User: The target is a STAS/SEC14 domain-containing protein from Cyanobacteriota, and the binder is a nanobody, numbered sequentially along its chain.

Target sequence: MTPATDIRRRAIELIEQLSEERLTAVVQLLEFLSEPSKFAASNPIELALVEVIQRRLPPNEQKRLEELRKRGEWGELTDMEHEELIQYEDQLEQWRVERLEALMELARLRNMDVLTLNRQLVSESKLFHAV

Starting nanobody: QVQLVESGGGLVQAGGSLRLSCAASGFTSLLLASAWFRRAPGKEREFVAYILINSGGTEYTDSVKGRFTISRDHAKNTVSLQMNSLRPEDTAVYYCAKYALSLGRTYDYWGQGTRVTVSA

Predicted starting complex, target first:
Amino acid sequence: MTPATDIRRRAIELIEQLSEERLTAVVQLLEFLSEPSKFAASNPIELALVEVIQRRLPPNEQKRLEELRKRGEWGELTDMEHEELIQYEDQLEQWRVERLEALMELARLRNMDVLTLNRQLVSESKLFHAV
Amino acid sequence: QVQLVESGGGLVQAGGSLRLSCAASGFTSLLLASAWFRRAPGKEREFVAYILINSGGTEYTDSVKGRFTISRDHAKNTVSLQMNSLRPEDTAVYYCAKYALSLGRTYDYWGQGTRVTVSA
């Protein structure tokens, strides 16, 4: 692997040419870069945003919602069931707004186009449920 | 207006336990995560633990792993830090932080802190 070996050799040559003051600074930077766990442990925001974007109803609630929608098409809901359906639909509408906001912020944090990011996250979700 | 109030601090002997709580009021944004930070005398504030609100996923700084547990009480919408096997080096002001999403941006909110003193 000649290119990687060349870069490493060049880096060693440059380090040998540095003054002691500059060498101290470079060593401090290398020590920081060598400890990736400290940075990841202090910033959960992107993980949380992905969780909002990919949020779904639990399977039992999704099944219940589909039942209510179907029976609603046939005019079969009781007053209590109609109230239940409205609560689900209000929750899902709120989730759509929150999803858009999370997607915009995550795209900003990753310096990505929003539509590209959305397609990636939708594709990842569909692969999990491709069957 | 959002207000975070920590409680549960105090003086305890080494080896003892304390449970910190963080209550929020006026909070209308989507909560993403909650965290605890601490600042020891003469030192900078350091990360202690976080919990992700949707998954419940947690992470801890190495010095507290196995001794501290972060949890969320969904019934009271509070976050807690159970601190066991306390050591003098755990002496610090502990701060609750909450991270929220509003209007397409993330915001952080901080409490004023609760003092924990661990005597030898």
């Amino acid at each position: 692997m000649t290119p990687a070996t060349d870069i490493r050799r060049r880096a060693i040559e440059l380090i040998e040419q540095l003054s002691e003051e500059r060498l101290t600074a470079v060593v401090q930077l290398l020590e920081f870069l060598s400890e990736p766990s400290k940075f990841a442990a202090s910033n959960p925001i992107e993980l949380a945003l992905v969780e909002v974007i990919q949020r779904r109803l639990p399977p039992n609630e999704q099944k219940r919602l589909e039942e209510l929608r179907k029976r609603g098409e046939w005019g079969e809901l009781t007053d209590m069931e109609h109230e239940e359906l409205i609560q689900y639909e209000d929750q899902l509408e709120q989730w759509r707004v929150e999803r858009l906001e999370a997607l915009m912020e995550l795209a900003r944090l990753r310096n990505m186009d929003v539509l590209t990011l959305n397609r990636q996250l939708v594709s990842e979700s569909k692969l999990f449920h491709a069957v | 207006q959002v207000q975070l109030v920590e409680s549960g601090g105090g003086l305890v002997q080494a080896g003892g336990s304390l449970r910190l709580s963080c209550a929020a009021s006026g909070f209308t944004s989507l909560l993403l995560a909650s965290a605890w930070f601490r600042r020891a005398p003469g030192k900078e504030r350091e990360f202690v633990a976080y919990i992700l609100i949707n998954s419940g996923g947690t992470e801890y700084t190495d010095s507290v792993k196995g001794r501290f547990t972060i949890s969320r009480d969904h019934a009271k919408n509070t976050v807690s830090l159970q601190m066991n096997s306390l050591r003098p080096e755990d002496t610090a002001v502990y701060y609750c932080a909450k991270y929220a999403l509003s209007l397409g941006r993330t915001y952080d909110y901080w409490g004023q802190g609760t003092r924990v003193t661990v005597s030898a």

Advisor: All structures and binding outcomes here are predictions from a computational model, and none is an experimental measurement.

User: What happens with L to T at position 32, in the nanobody's CDR1?

Advisor: Predicted affinity falls sharply. L32 rests against the target's helical residues A48 and L49, whereas the threonine variant cannot be placed on the target with confidence. Threonine is shorter and more polar, so it probably covers this hydrophobic patch poorly. The starting design remains the current lead.

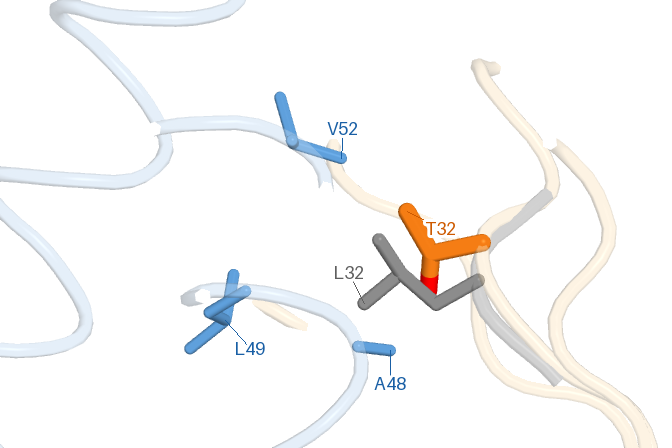
L to T at position 32 beside target A48, L49 and V52, with the old side chain in gray, the new one in orange and target residues in blue. In every panel, a dashed line is a polar contact in that particular model; the text follows the consensus of the predictions, so the two can differ.

User: What about R to E at position 105, in CDR3?

Advisor: This variant scores below the current lead and is set aside. The binder's R105 forms a salt bridge with the target's E105 and lies against target R108, despite their shared positive charge. Glutamate only grazes them. It might seem a good partner for R108, but it is shorter than arginine and is probably repelled by the target's E105.

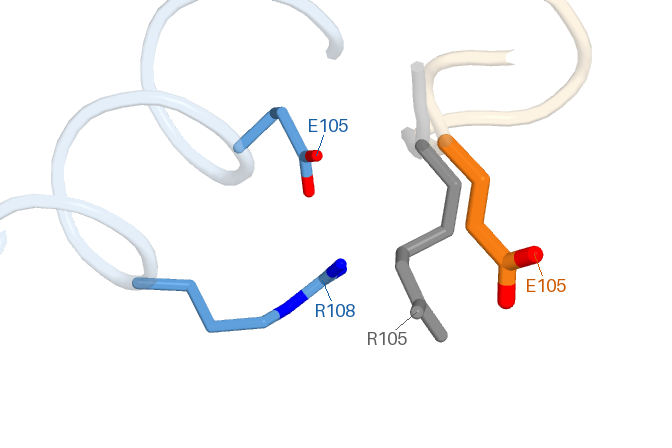
R to E at binder position 105, with target E105 and R108.

User: And G to A at position 104, next door?

Advisor: The modelled interface improves. G104 hardly reaches target E101 and E105, while alanine settles against target E101 and M104. The added methyl group plausibly fills a small gap, and it may also make the loop less flexible. The salt bridge from binder R105 to target E105 disappears, yet the variant still comes out ahead and becomes the current lead.

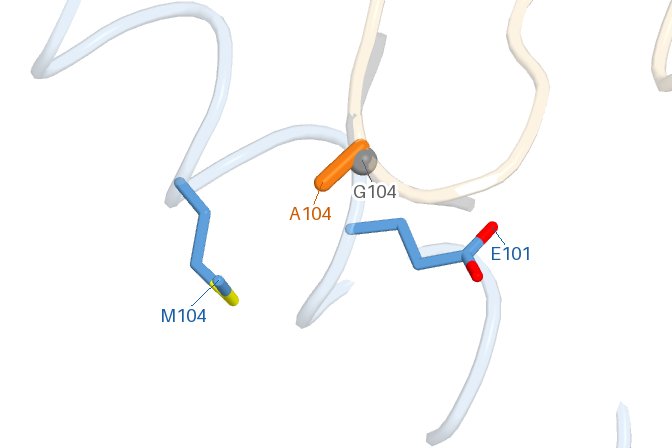
G to A at position 104, with target E101 and M104.

User: How does S to D at position 55, in CDR2, fare?

Advisor: It is predicted to destabilize the complex. S55 engages target E51 through both side-chain and backbone hydrogen bonding, and aspartate keeps only a faint contact. The likely problem is that a hydroxyl able to donate a hydrogen bond gives way to a negative charge facing another negative charge. Serine stays.

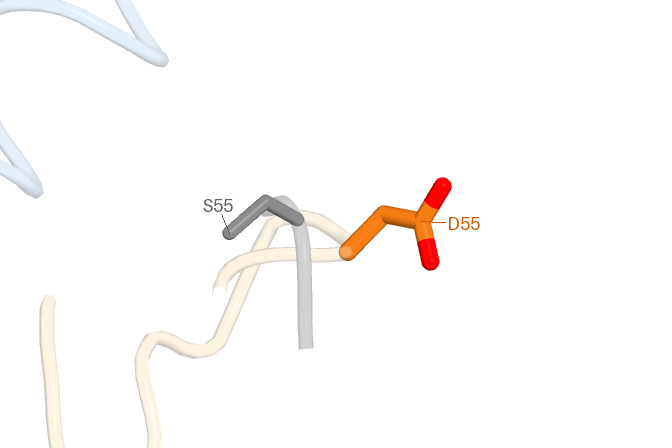
S to D at position 55, with the old binder overlaid on the new pose.

User: What does L to M at position 52, also in CDR2, do?

Advisor: It underperforms in silico, so leucine is kept. L52 sits against P44, L47, A48 and E51 on a target helix. Methionine loses P44 while retaining the rest. Both side chains are hydrophobic, which suggests that shape matters here: a branched one may fill the space near the proline better than a flexible, unbranched one.

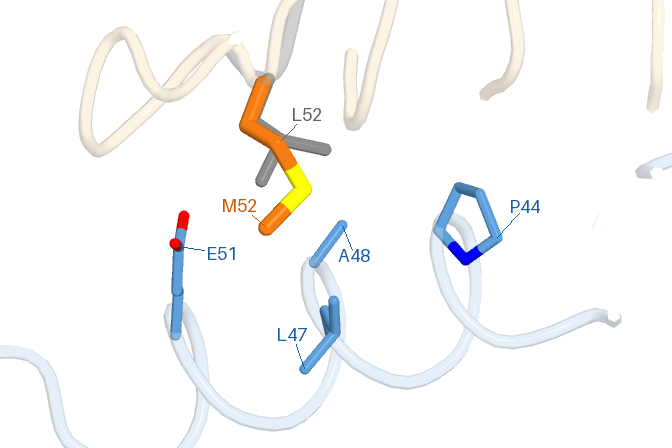
L to M at position 52, with target P44, L47, A48 and E51.

User: With A104 now in place, what comes of R to E at position 105?

Advisor: Predicted affinity falls again. In the current lead, binder R105 has no salt bridge but still leans on target R108. Glutamate gives up that contact and just brushes target E105. A broken salt bridge cannot explain the result this time, so the lost packing or the extra negative charge near an acidic surface is a likelier cause. Arginine stays.

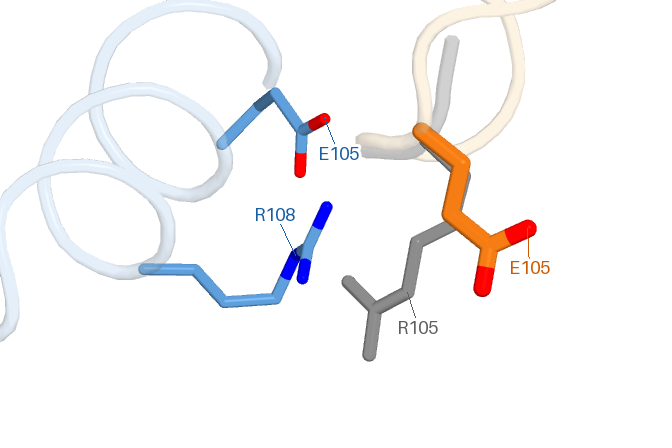
R to E at binder position 105, shown alongside target E105 and R108.

User: How about Y to N at position 50, in CDR2?

Advisor: The variant scores about level with the current lead. Tyrosine and asparagine both contact target P44, so the aromatic ring appears unnecessary for covering this proline. With no clear gain, Y50 is retained.

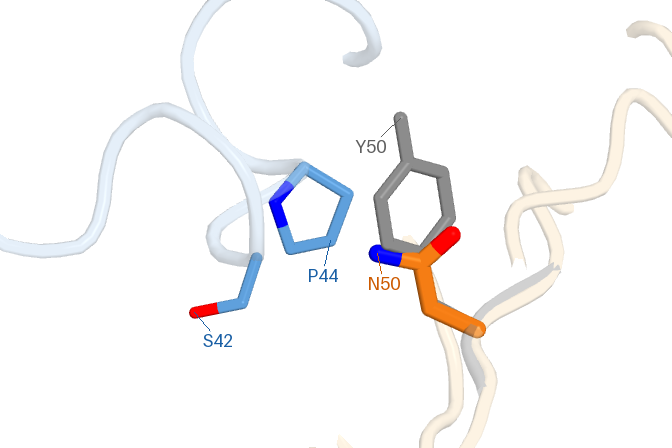
Y to N at position 50, with target S42 and P44 and the old binder overlaid on the new pose.

User: What is the effect of I to D at position 53, in the same loop?

Advisor: Predicted affinity rises. Neither residue makes a lasting contact with the target, so direct contacts do not explain the gain. The neighboring binder residue N54 does now meet target E51, which hints that aspartate shifts how the loop sits. This variant becomes the current lead, carrying D53 and A104.

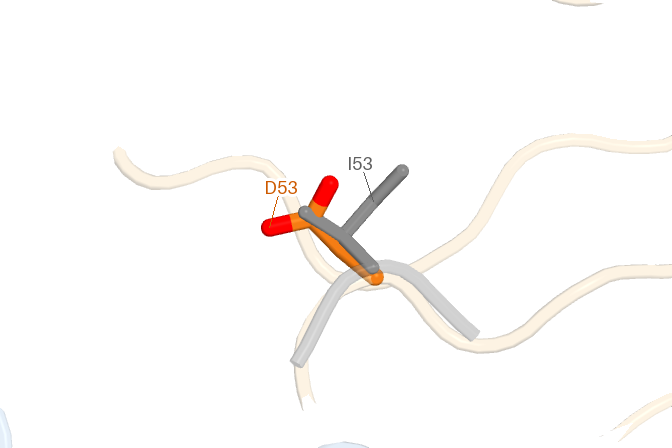
I to D at position 53 of the binder.

User: And T to I at position 106, in CDR3?

Advisor: The modelled interface deteriorates severely. T106 lies against target I45 and E105, and holds E105 through side-chain and backbone hydrogen bonds. Isoleucine still touches both residues, but it has no hydroxyl, and even the backbone bond is lost.

Contacts also vanish elsewhere: binder L52 parts from target A48, binder N54 from target E51, and binder R105 from target R108. This suggests that threonine's hydrogen bonds help position the whole binding face. The change is dropped.

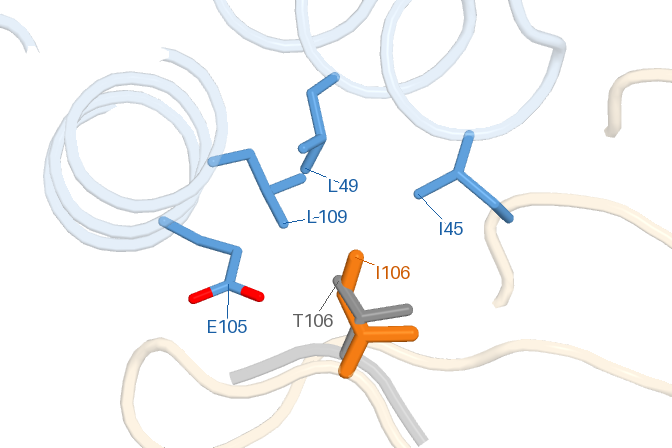
T to I at position 106, with target I45, L49, E105 and L109.

User: What happens with L to F at position 103, also in CDR3?

Advisor: Predicted affinity is essentially unchanged. Leucine only skims target E101, and phenylalanine does the same. The position seems to lie at the rim of the interface, where a larger hydrophobic group finds little to cover. The current lead keeps L103.

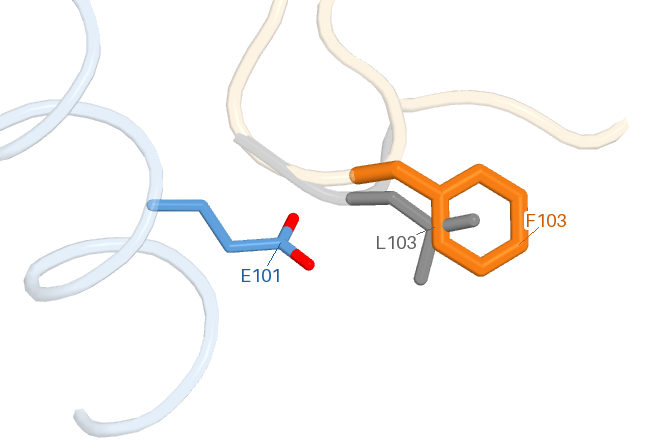
L to F at position 103, with target E101.

User: How does L to A at position 30, in CDR1, compare?

Advisor: It scores below the current lead. L30 spans target V52 and E98, whereas alanine loses V52 and scarcely reaches E98. The contact between binder N54 and target E51 goes too. A methyl group is probably too short to bridge the valine and the nonpolar stem of the glutamate, and L30 stays.

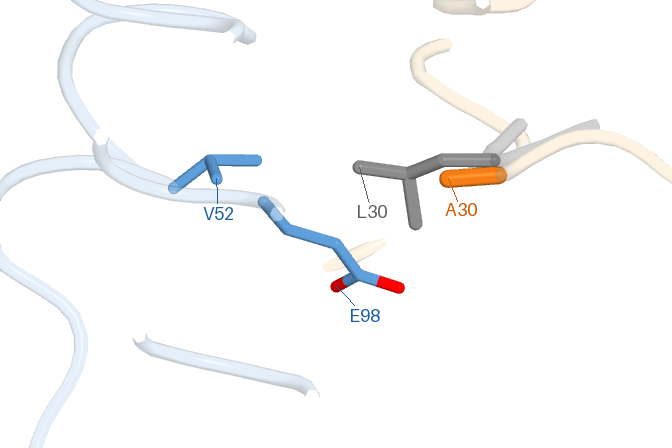
L to A at position 30, with target V52 and E98.

User: Back in CDR2, what about L to I at position 52?

Advisor: The two perform alike in silico. In the current lead, L52 contacts target P44 and A48, and isoleucine preserves both. Methionine, by comparison, loses P44, so the results fit a preference for a branched hydrophobic side chain that stays against the proline. Leucine is carried forward.

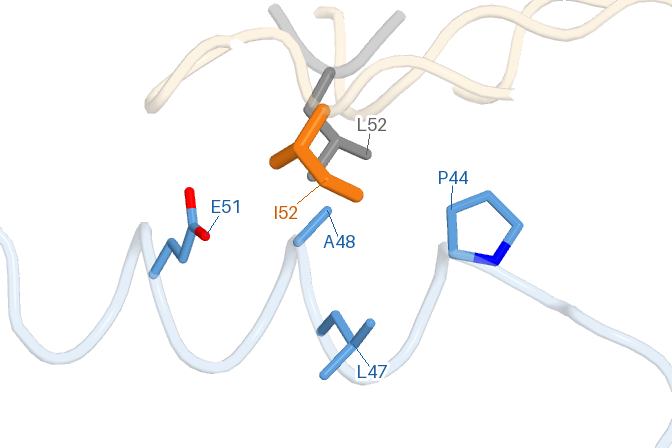
L to I at position 52, with target P44, L47, A48 and E51.

User: What does L to Y at position 103 give?

Advisor: The modelled interface is neither better nor worse. Tyrosine's hydroxyl could in principle hydrogen-bond to target E101, but like leucine it makes only a glancing contact. As with phenylalanine, the side chain seems to contribute little here, and the current lead stands.

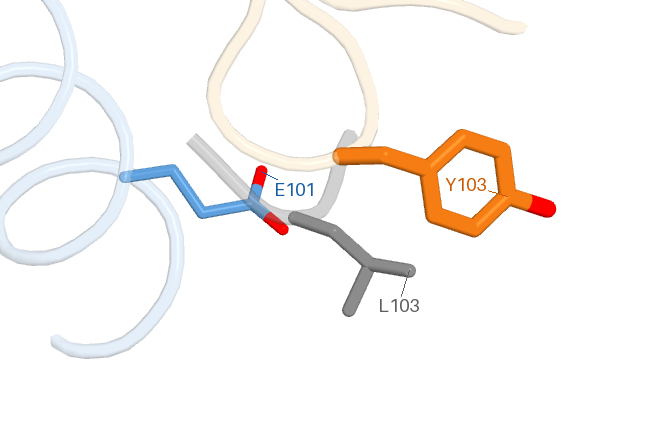
L to Y at position 103, with target E101.

User: And S to H at position 55?

Advisor: This change is predicted to destabilize the complex. Histidine rests against target E51 but forms none of serine's hydrogen bonds to it. Binder N54 gains a hydrogen bond to the backbone of E51, apparently without making up the loss. Since aspartate and histidine both forfeit serine's bonds, its small size and well-placed hydroxyl probably matter beyond charge alone. S55 is kept.

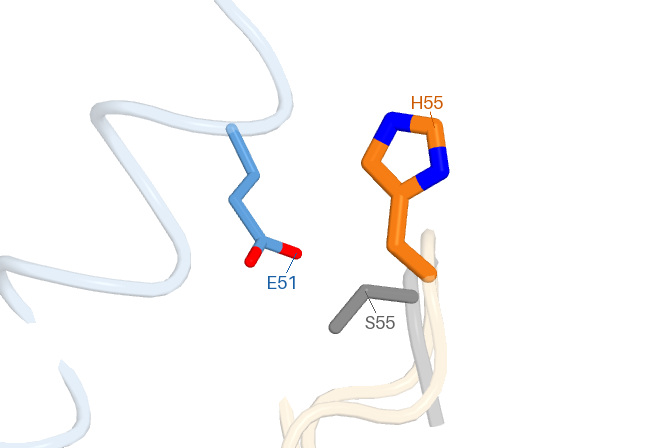
S to H at position 55, with target E51.

User: How does L to I at position 101, in CDR3, turn out?

Advisor: It underperforms the current lead in silico. The binder's L101 nestles among target L49, E101, A102 and E105, and isoleucine loses the contact with L49. The two side chains are the same size, but isoleucine branches closer to the backbone, which may leave too little bulk at the tip to meet L49. Leucine remains.

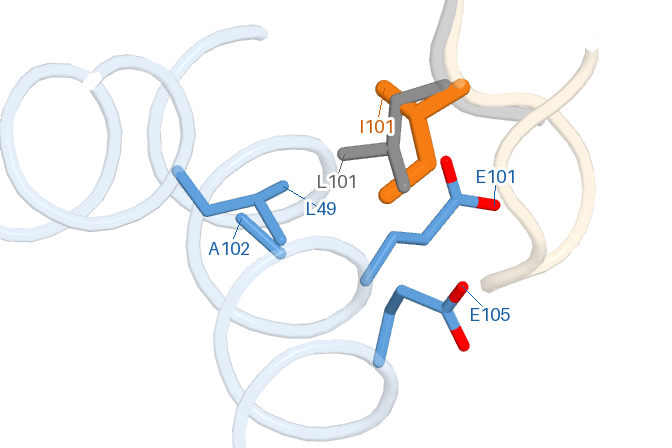
L to I at binder position 101, with target L49, E101, A102 and E105 and the old binder overlaid on the new pose.

User: What about L to F at position 101?

Advisor: Predicted affinity drops steeply. Where leucine fits among target L49, E101, A102 and E105, phenylalanine yields no reliable binding arrangement, so its contacts cannot be read. The rigid ring may be too large for the space. Taken with isoleucine, this points to a site that is selective for both size and shape, and L101 stays.

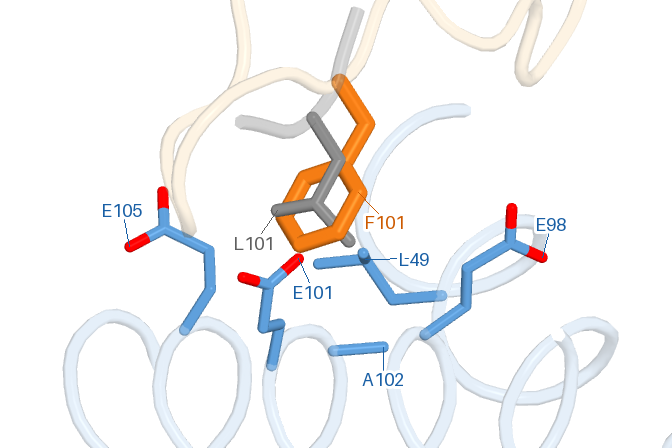
L to F at binder position 101, with target L49, E98, E101, A102 and E105.

User: What follows from L to T at position 31, in CDR1?

Advisor: It scores roughly the same as the current lead. Neither side chain is in steady contact with the target, unlike the flanking L30 and L32, which may be why a polar residue is tolerated. Binder T106 picks up a contact with target L49, without a clear benefit. The change is not carried forward.

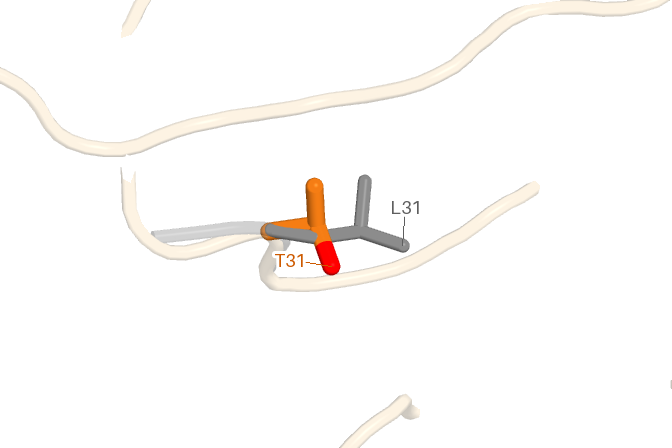
L to T at position 31 of the binder.

User: And N to I at position 54, in CDR2?

Advisor: This variant outperforms the current lead in silico and replaces it. N54 contacts only target E51, while isoleucine also reaches target V52 and R55. Its hydrophobic side chain probably suits the valine and the nonpolar stems of the charged residues. Binder T106 gains target L49 as well, but that contact also appears with the neutral change at position 31, so the packing around I54 is the likelier explanation.

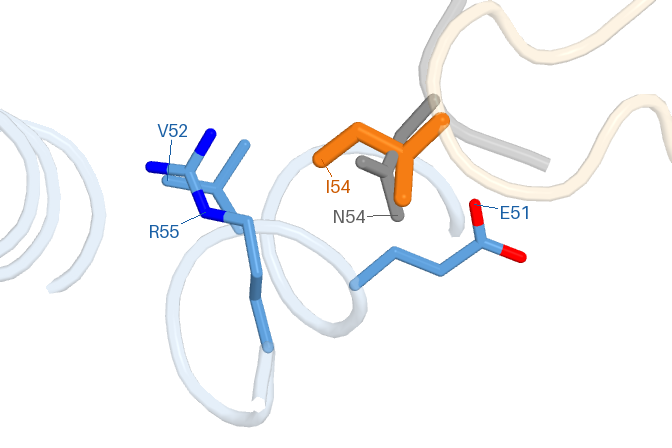
N to I at position 54, with target E51, V52 and R55.

User: Which design ranks highest overall?

Advisor: It is the one combining I to D at position 53, N to I at position 54 and G to A at position 104. It scores far above the starting nanobody, and its interface is predicted with moderate confidence.

Its sequence is: QVQLVESGGGLVQAGGSLRLSCAASGFTSLLLASAWFRRAPGKEREFVAYILDISGGTEYTDSVKGRFTISRDHAKNTVSLQMNSLRPEDTAVYYCAKYALSLARTYDYWGQGTRVTVSA

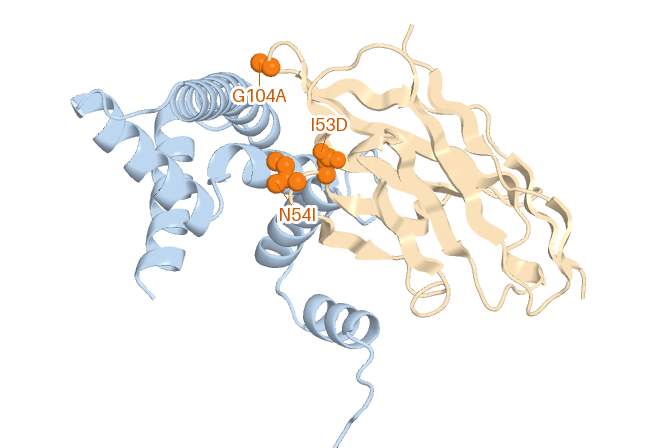
The whole final complex, with the target in pale blue, the binder in pale orange and the side chains that differ from the start as orange spheres.

User: What does this target want from a binder?

Advisor: The predictions favor closely fitting aliphatic side chains against the target's helices. On the binder, that means L30 against target V52 and E98, L32 against A48 and L49, leucine or isoleucine at position 52 against P44 and A48, and L101 between L49 and A102. Binder I54 extends this coverage toward target V52 and R55, and the small A104 adds target E101 and M104.

They also favor small hydroxyl residues facing the target's glutamates, with binder S55 bonded to E51 and binder T106 to E105. Arginine is preferred over glutamate at binder position 105, and aspartate over isoleucine at 53, probably for an indirect reason. Positions 31, 50 and 103 tolerate the replacements examined.

For predicted affinity, the changes to avoid are acidic residues at binder positions 55 and 105, loss of the hydroxyl at 55 or 106, shorter side chains at 30 or 32, methionine at 52, and an aromatic ring or branching near the backbone at 101.